Researcher: What is the starting design, and how does it sit on the target?

Modeller: It is a 92-residue minibinder against a small heat shock protein (SHSP) domain-containing protein from flowering plants. All structures and binding outcomes here are computational estimates, not measurements.

Researcher: The target sequence is: MPLNEPMMNDKGSNSTPKHKKLKSIGLPKPRPQTCTDLVVSPEGAENQSVADVVDDGPIADWVKITVKETKNSFEVFALVPGLLRHEVRIQSDPAGRLIITGEPEQLDNPWGITPFKKIVSLPSRIDPLRTSAVISLHGRVFIRAPFEQ

The starting binder is: QSKAAQLAEFLRQLRLDLLRHAIKEQKKANKMRAKVKAKIAAGGGSYSEGQVAAMKAAAENKIDRMFSRMMKRLPKMFKRRMRRFLRRLAAQ

A model of the two together, with the target as the first chain:
Amino acid sequence: MPLNEPMMNDKGSNSTPKHKKLKSIGLPKPRPQTCTDLVVSPEGAENQSVADVVDDGPIADWVKITVKETKNSFEVFALVPGLLRHEVRIQSDPAGRLIITGEPEQLDNPWGITPFKKIVSLPSRIDPLRTSAVISLHGRVFIRAPFEQ
Amino acid sequence: QSKAAQLAEFLRQLRLDLLRHAIKEQKKANKMRAKVKAKIAAGGGSYSEGQVAAMKAAAENKIDRMFSRMMKRLPKMFKRRMRRFLRRLAAQ
């Protein structure tokens, strides 16, 4: 079977020059839902410095990602304007990496938006199996990533 | 600047303006959410679970409609800006 993924860290070890084998991680499936928990996006600068956010590929400076740490989780708020729900994908791993991918289907979209891939590096480990995402209309994304147990 | 570079910069500014509009609407949405949360808290438990759920759902529905109106308005504006830009570019 499969040899290995190029980006590998199967046990969350951060100092080992290990490379080969990544365990399958729990991927949240984004689900449209009627959320009744009036979740308020953070607007403060402190919330913007909790995590490192980088582009894998072309820079998408029209995408805003804000991270807030709560008692038992990270809450990630993404504005990906111009994208439909099915054009957004969210993946996570136990090392605290969140990947937010946007792929607009319409080549001539009126916004001029292009595909992007954001990698969010959270400052501590998470539990992908309990990570959830709500993708609201018009590119409003909320992700809750509980700390690992 | 080349025409290609001018087009790339124009498209970048369109995307940034789209984000600015989205941030503005999200701030309005957050204020609406905060007001409903405050109203529920001020009731001190006097609202039933069903009433609280209905208040939250009504707020989120209003927020969805607000965003939908924005996303209906913006394409016309952006298409007009694109046409003007392309005419200016062609006149060079």

Modeller: Two binder helices lie across a site made mostly of loops. Helix 1 runs from target W62 and P81 to the L38–E43 stretch. Helix 2 returns past target R140 and H138 to P110 and W111.

Researcher: What does R15I do?

Modeller: The modelled interaction gets far weaker. In helix 1, R15 lies against target W62, G112 and I113 and hydrogen-bonds to the G112 backbone. Isoleucine leaves no reliable pose, probably because it lacks arginine's reach and polar tip.

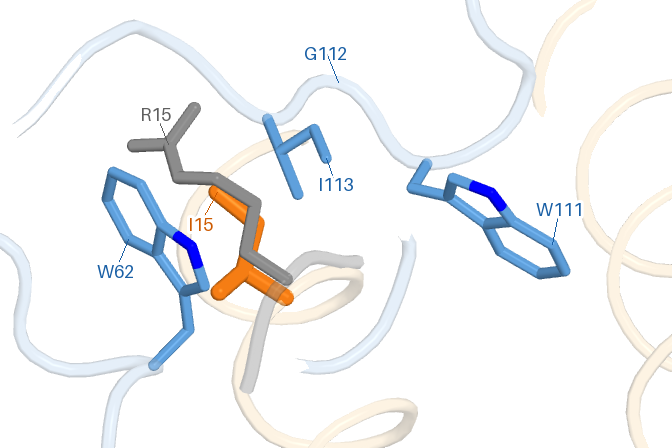
R15I laid onto the earlier pose near target W62, W111, G112 and I113, with the old side chain gray, the new one orange and target residues blue. Here and below, any dashes link polar atoms that lie close in one sampled model; the discussion ignores those that don't recur across predictions.

Researcher: And R33K?

Modeller: It is expected to help, and becomes the incumbent, our best design so far. This helix 1 lysine keeps arginine's contact with target L38 and hydrogen bond to the V39 backbone, and adds packing against V39 and V40. Its slimmer tip may fit that loop better, although it still sits near the like charge of target R140.

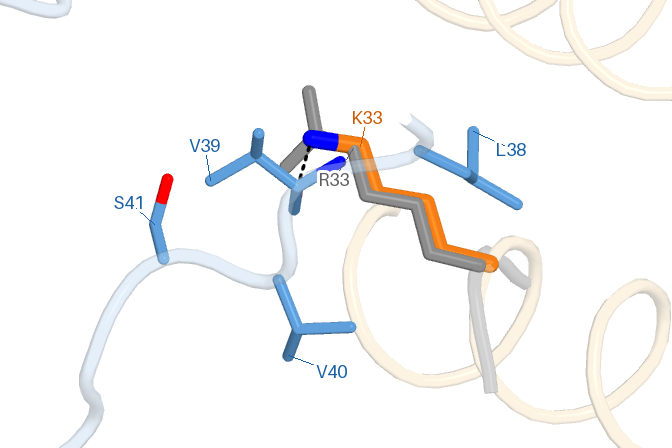
R33K beside target L38, V39, V40 and S41, with the old binder laid onto the new pose.

Researcher: What about R15F, N61E and F67S together?

Modeller: Predicted binding drops sharply, and no dependable pose emerges. In helix 2, N61 has no steady contact, but F67 rests on target H138 and R140, which little serine could hardly cover. Losing R15 again may be enough, though this trial cannot separate the changes.

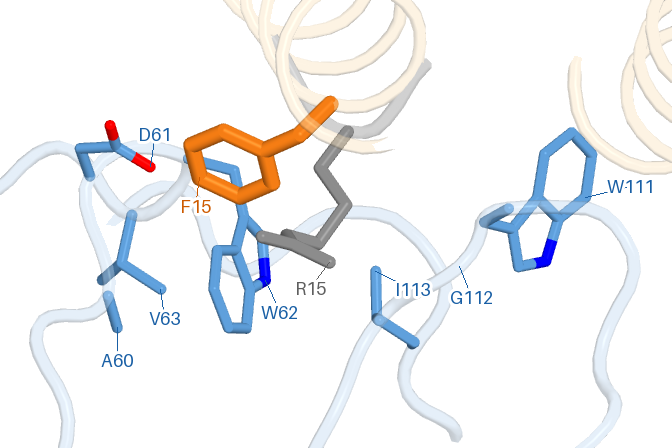
R15F laid onto the earlier pose, near target W62, W111, G112 and I113.

Researcher: How does L14E fare?

Modeller: The prediction is essentially unchanged, so the incumbent stays. L14 in helix 1 only grazes target P110 and W111, and glutamate still brushes W111. Such a peripheral position seems able to take a charge.

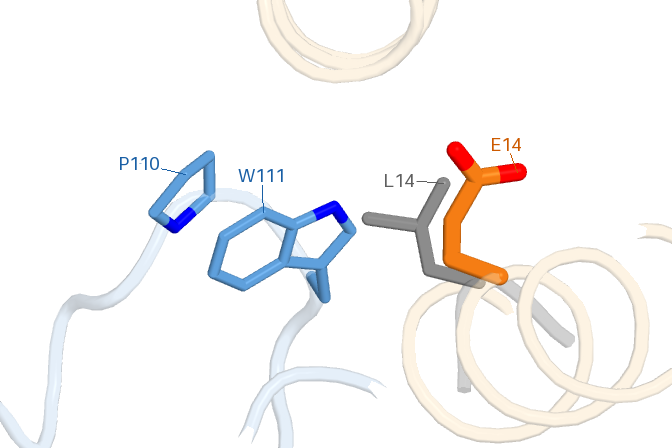
L14E beside target P110 and W111.

Researcher: And L11I, L19F and F78L?

Modeller: Together they are expected to hurt badly, and the pose becomes uncertain. In helix 1, L11 skims target W111 and G112, while L19 nestles among W62, K64, L79 and P81. F78 in helix 2 leans on target W111. A ring at 19 might crowd its neighbours, and leucine at 78 might cover less tryptophan, but neither is isolated.

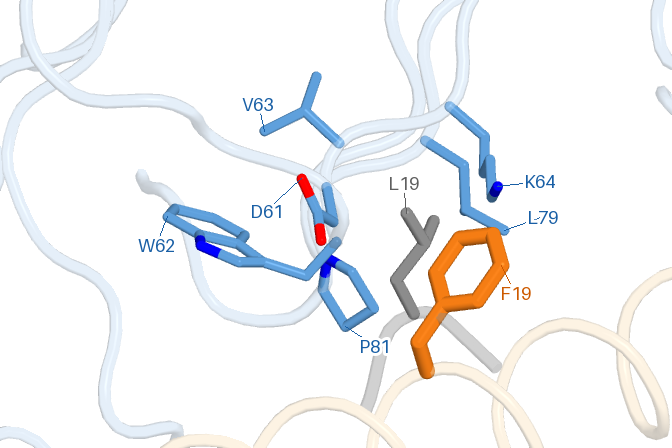
L19F among target W62, K64, L79 and P81.

Researcher: What happens with K79N?

Modeller: Modelled binding holds level, and the change is not kept. In the incumbent, K79 of helix 2 has no consistent contact, and asparagine just reaches target P110, so there seems little to gain or lose.

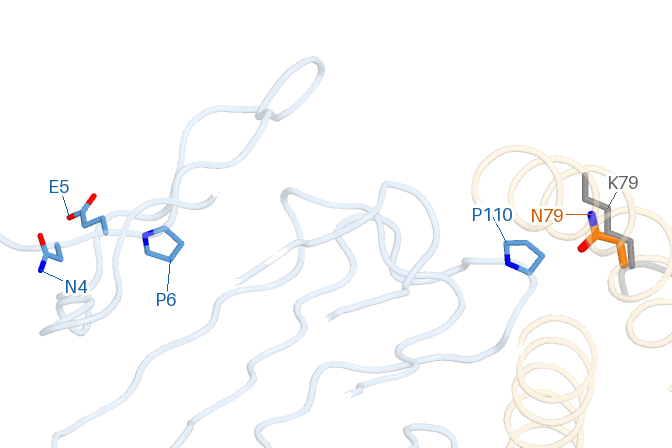
K79N near target P110, with N4, E5 and P6 also drawn.

Researcher: And P75K?

Modeller: The modelled interaction gets stronger, giving a new incumbent that carries K33 and K75. Both proline and lysine lie against target P110 and W111, so the contacts do not explain it. Proline lacks a backbone NH, and replacing it may steady helix 2.

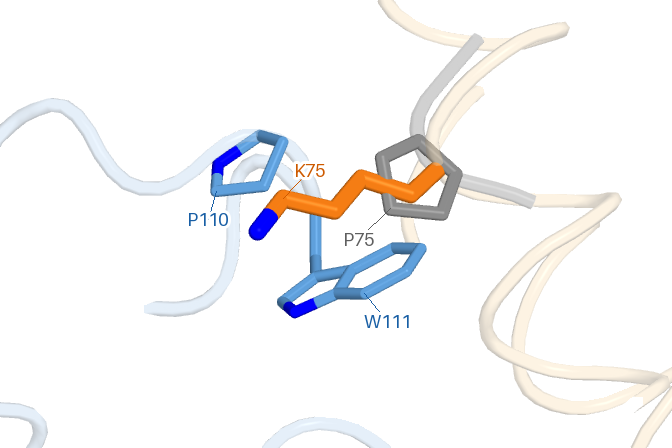
P75K against target P110 and W111.

Researcher: What do L14I, D64S and F67V do?

Modeller: They weaken predicted binding and are dropped. I14 settles against target W111, but in helix 2, S64 loses aspartate's salt bridge to target R140 and most of its contact with L137. V67 keeps target H138 while losing R140. Giving up both holds on that arginine is a plausible cause.

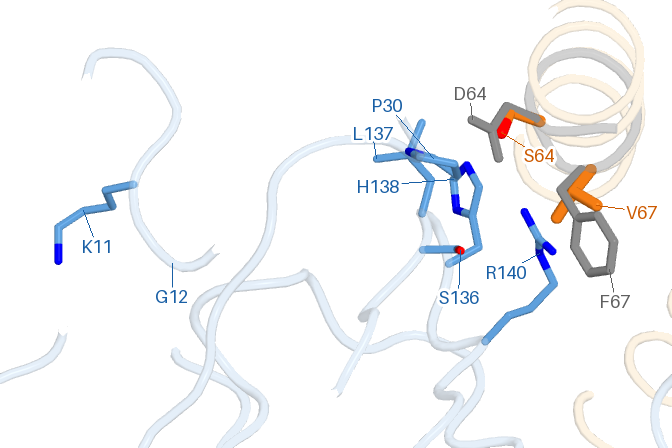
D64S and F67V near target L137, H138 and R140.

Researcher: How about A22L?

Modeller: It makes no real difference to the prediction, so alanine stays. Both side chains touch target P81 from helix 1, and leucine's extra bulk finds no new partner. Binder K33 is no longer close to target R140, without evident benefit.

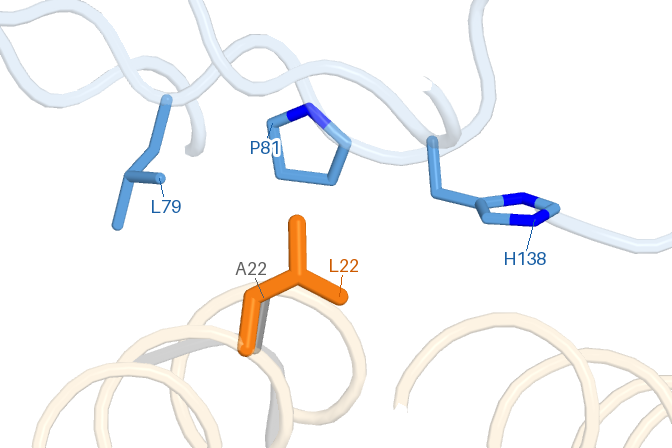
A22L near target L79, P81 and H138.

Researcher: And R15D, L19S and E60N?

Modeller: The modelled interaction is much weaker, with no trustworthy pose. Aspartate replaces R15's long side chain with a short acid near target D61. Serine removes L19's hydrophobic bulk from target W62 and P81. In helix 2, asparagine gives up the charge behind E60's salt bridges to target K11 and R140. Any of these could contribute.

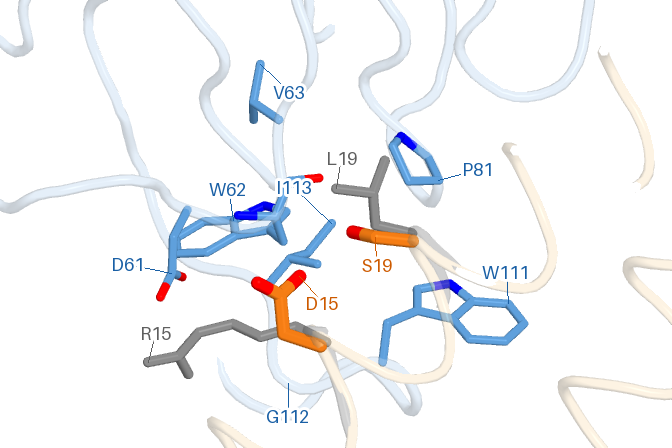
R15D and L19S laid onto the earlier pose, near target D61, W62, P81 and G112.

Researcher: What comes of I63L?

Modeller: It is expected neither to help nor to hurt, and the incumbent stands. Either isomer at this helix 2 position only skims target R140, so the interface sees much the same thing.

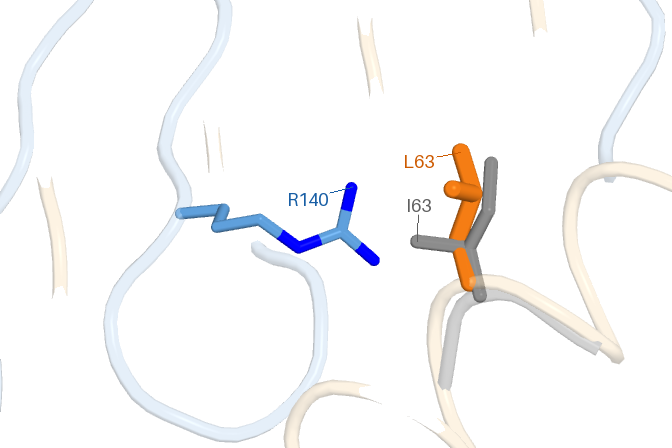
I63L beside target R140.

Researcher: What about L18Q, A22L and I23M, all in helix 1?

Modeller: Predicted binding falls a long way. Yet Q18 keeps leucine's contacts with target P81 and W111 and adds a hydrogen bond to the G82 backbone. L22 still meets target P81, and M23, like isoleucine, meets K64. The contacts offer no clear explanation. Since A22L alone is neutral, a polar amide between two nonpolar rings is one suspect, but methionine or the combination could be responsible.

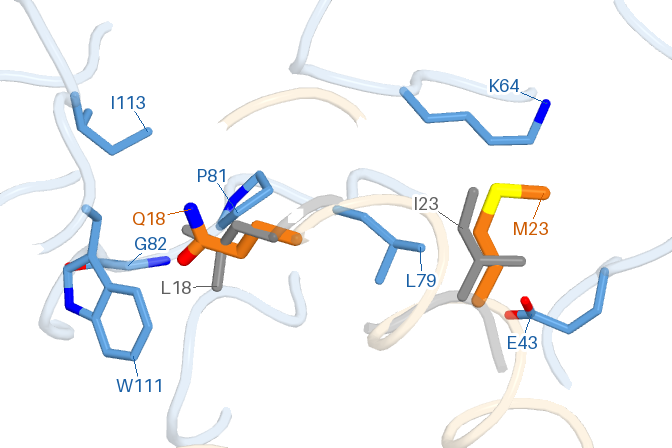
L18Q and I23M near target K64, P81, G82 and W111.

Researcher: And N61E alone?

Modeller: The modelled interaction stays about the same, so it is not adopted. Asparagine has no regular partner, and glutamate makes only glancing contact with target R31. That suggests the earlier loss with R15F and F67S owes more to those changes.

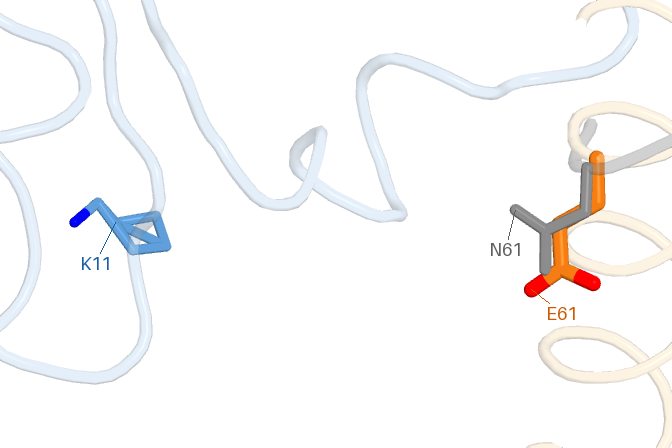
N61E with target K11 drawn.

Researcher: What does I63Y do?

Modeller: It is expected to hurt, and isoleucine stays. Tyrosine presses against target R140, which isoleucine and leucine only graze. The ring may disturb an arginine already engaged by binder D64 and F67, so added contact need not be an advantage.

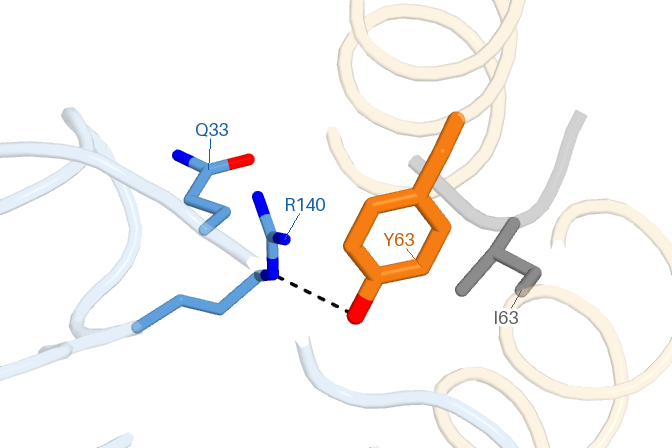
I63Y near target Q33 and R140.

Researcher: And I23L?

Modeller: Predicted strength is much as before, leaving the incumbent in place. Leucine keeps the contact with target K64 and adds L79, which binder A22 now touches too. This spot appears to accept either aliphatic shape.

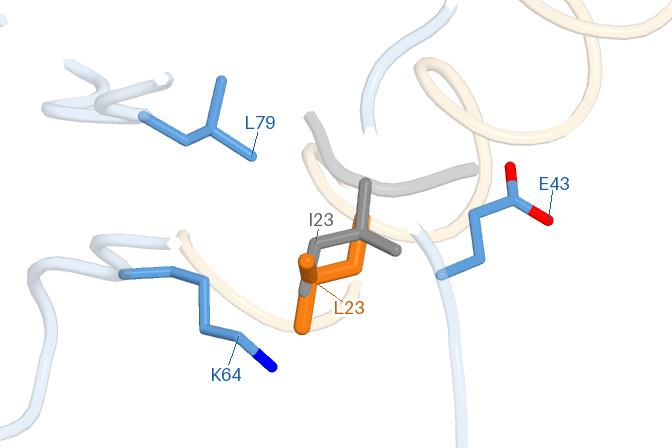
I23L near target E43, K64 and L79.

Researcher: How do L11K, A22F and S68D fare?

Modeller: They strengthen the modelled interaction, and all three enter the incumbent. K11 lies on target G112 as leucine does, and D68 in helix 2 keeps serine's hydrogen bond to target H138. Where alanine touches only target P81, F22 spans L79, P81, H138 and R140. Meanwhile, binder F67 loses target H138, and binder K33 is no longer near R140. The broad ring may fill space that alanine and leucine leave open, but no change here is tested alone.

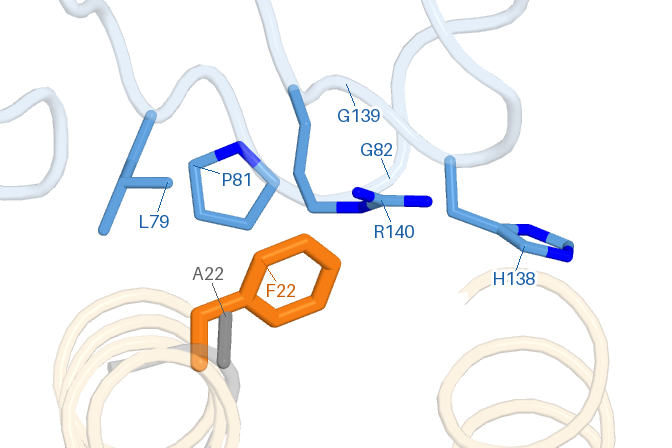
A22F among target L79, P81, H138 and R140.

Researcher: Which design is best overall?

Modeller: That one, carrying L11K, A22F, R33K, S68D and P75K. It is predicted to bind far better than the start, with a confidently modelled interface. Its sequence is: QSKAAQLAEFKRQLRLDLLRHFIKEQKKANKMKAKVKAKIAAGGGSYSEGQVAAMKAAAENKIDRMFDRMMKRLKKMFKRRMRRFLRRLAAQ

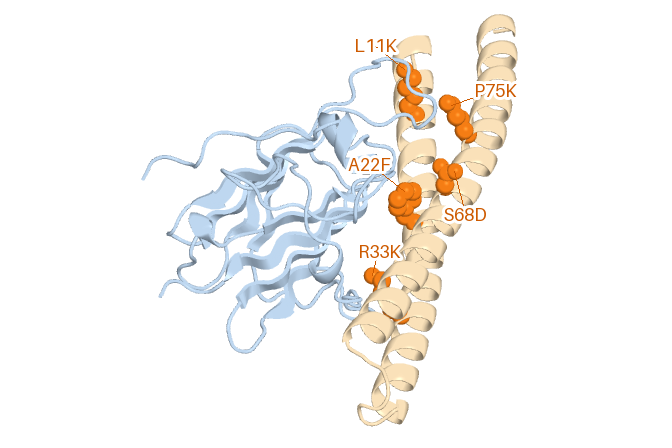
The final complex, with the target pale blue, the binder pale orange and side chains that differ from the start as orange spheres.

Researcher: So what does this target want from a binder?

Modeller: The predictions favor arginine at binder position 15, reaching across target W62 to the G112 backbone. They also favor keeping L18 and L19 against the nonpolar patch around target P81, and F78 on W111, though these are only changed in groups. The best design adds an aromatic ring at 22 and a hydrogen-bonding acid at 68, again on shared evidence.

Lysine is favored over arginine at 33, along the target's L38–V40 loop, and over proline at 75, beside P110 and W111. Target R140 appears to suit an acid at binder 64 and a ring at 67, while binder positions 14, 61 and 79 look tolerant. The predictions argue against replacing R15, putting tyrosine at 63, or shrinking 64 and 67 together, and suggest caution with polar side chains at 18 and 19.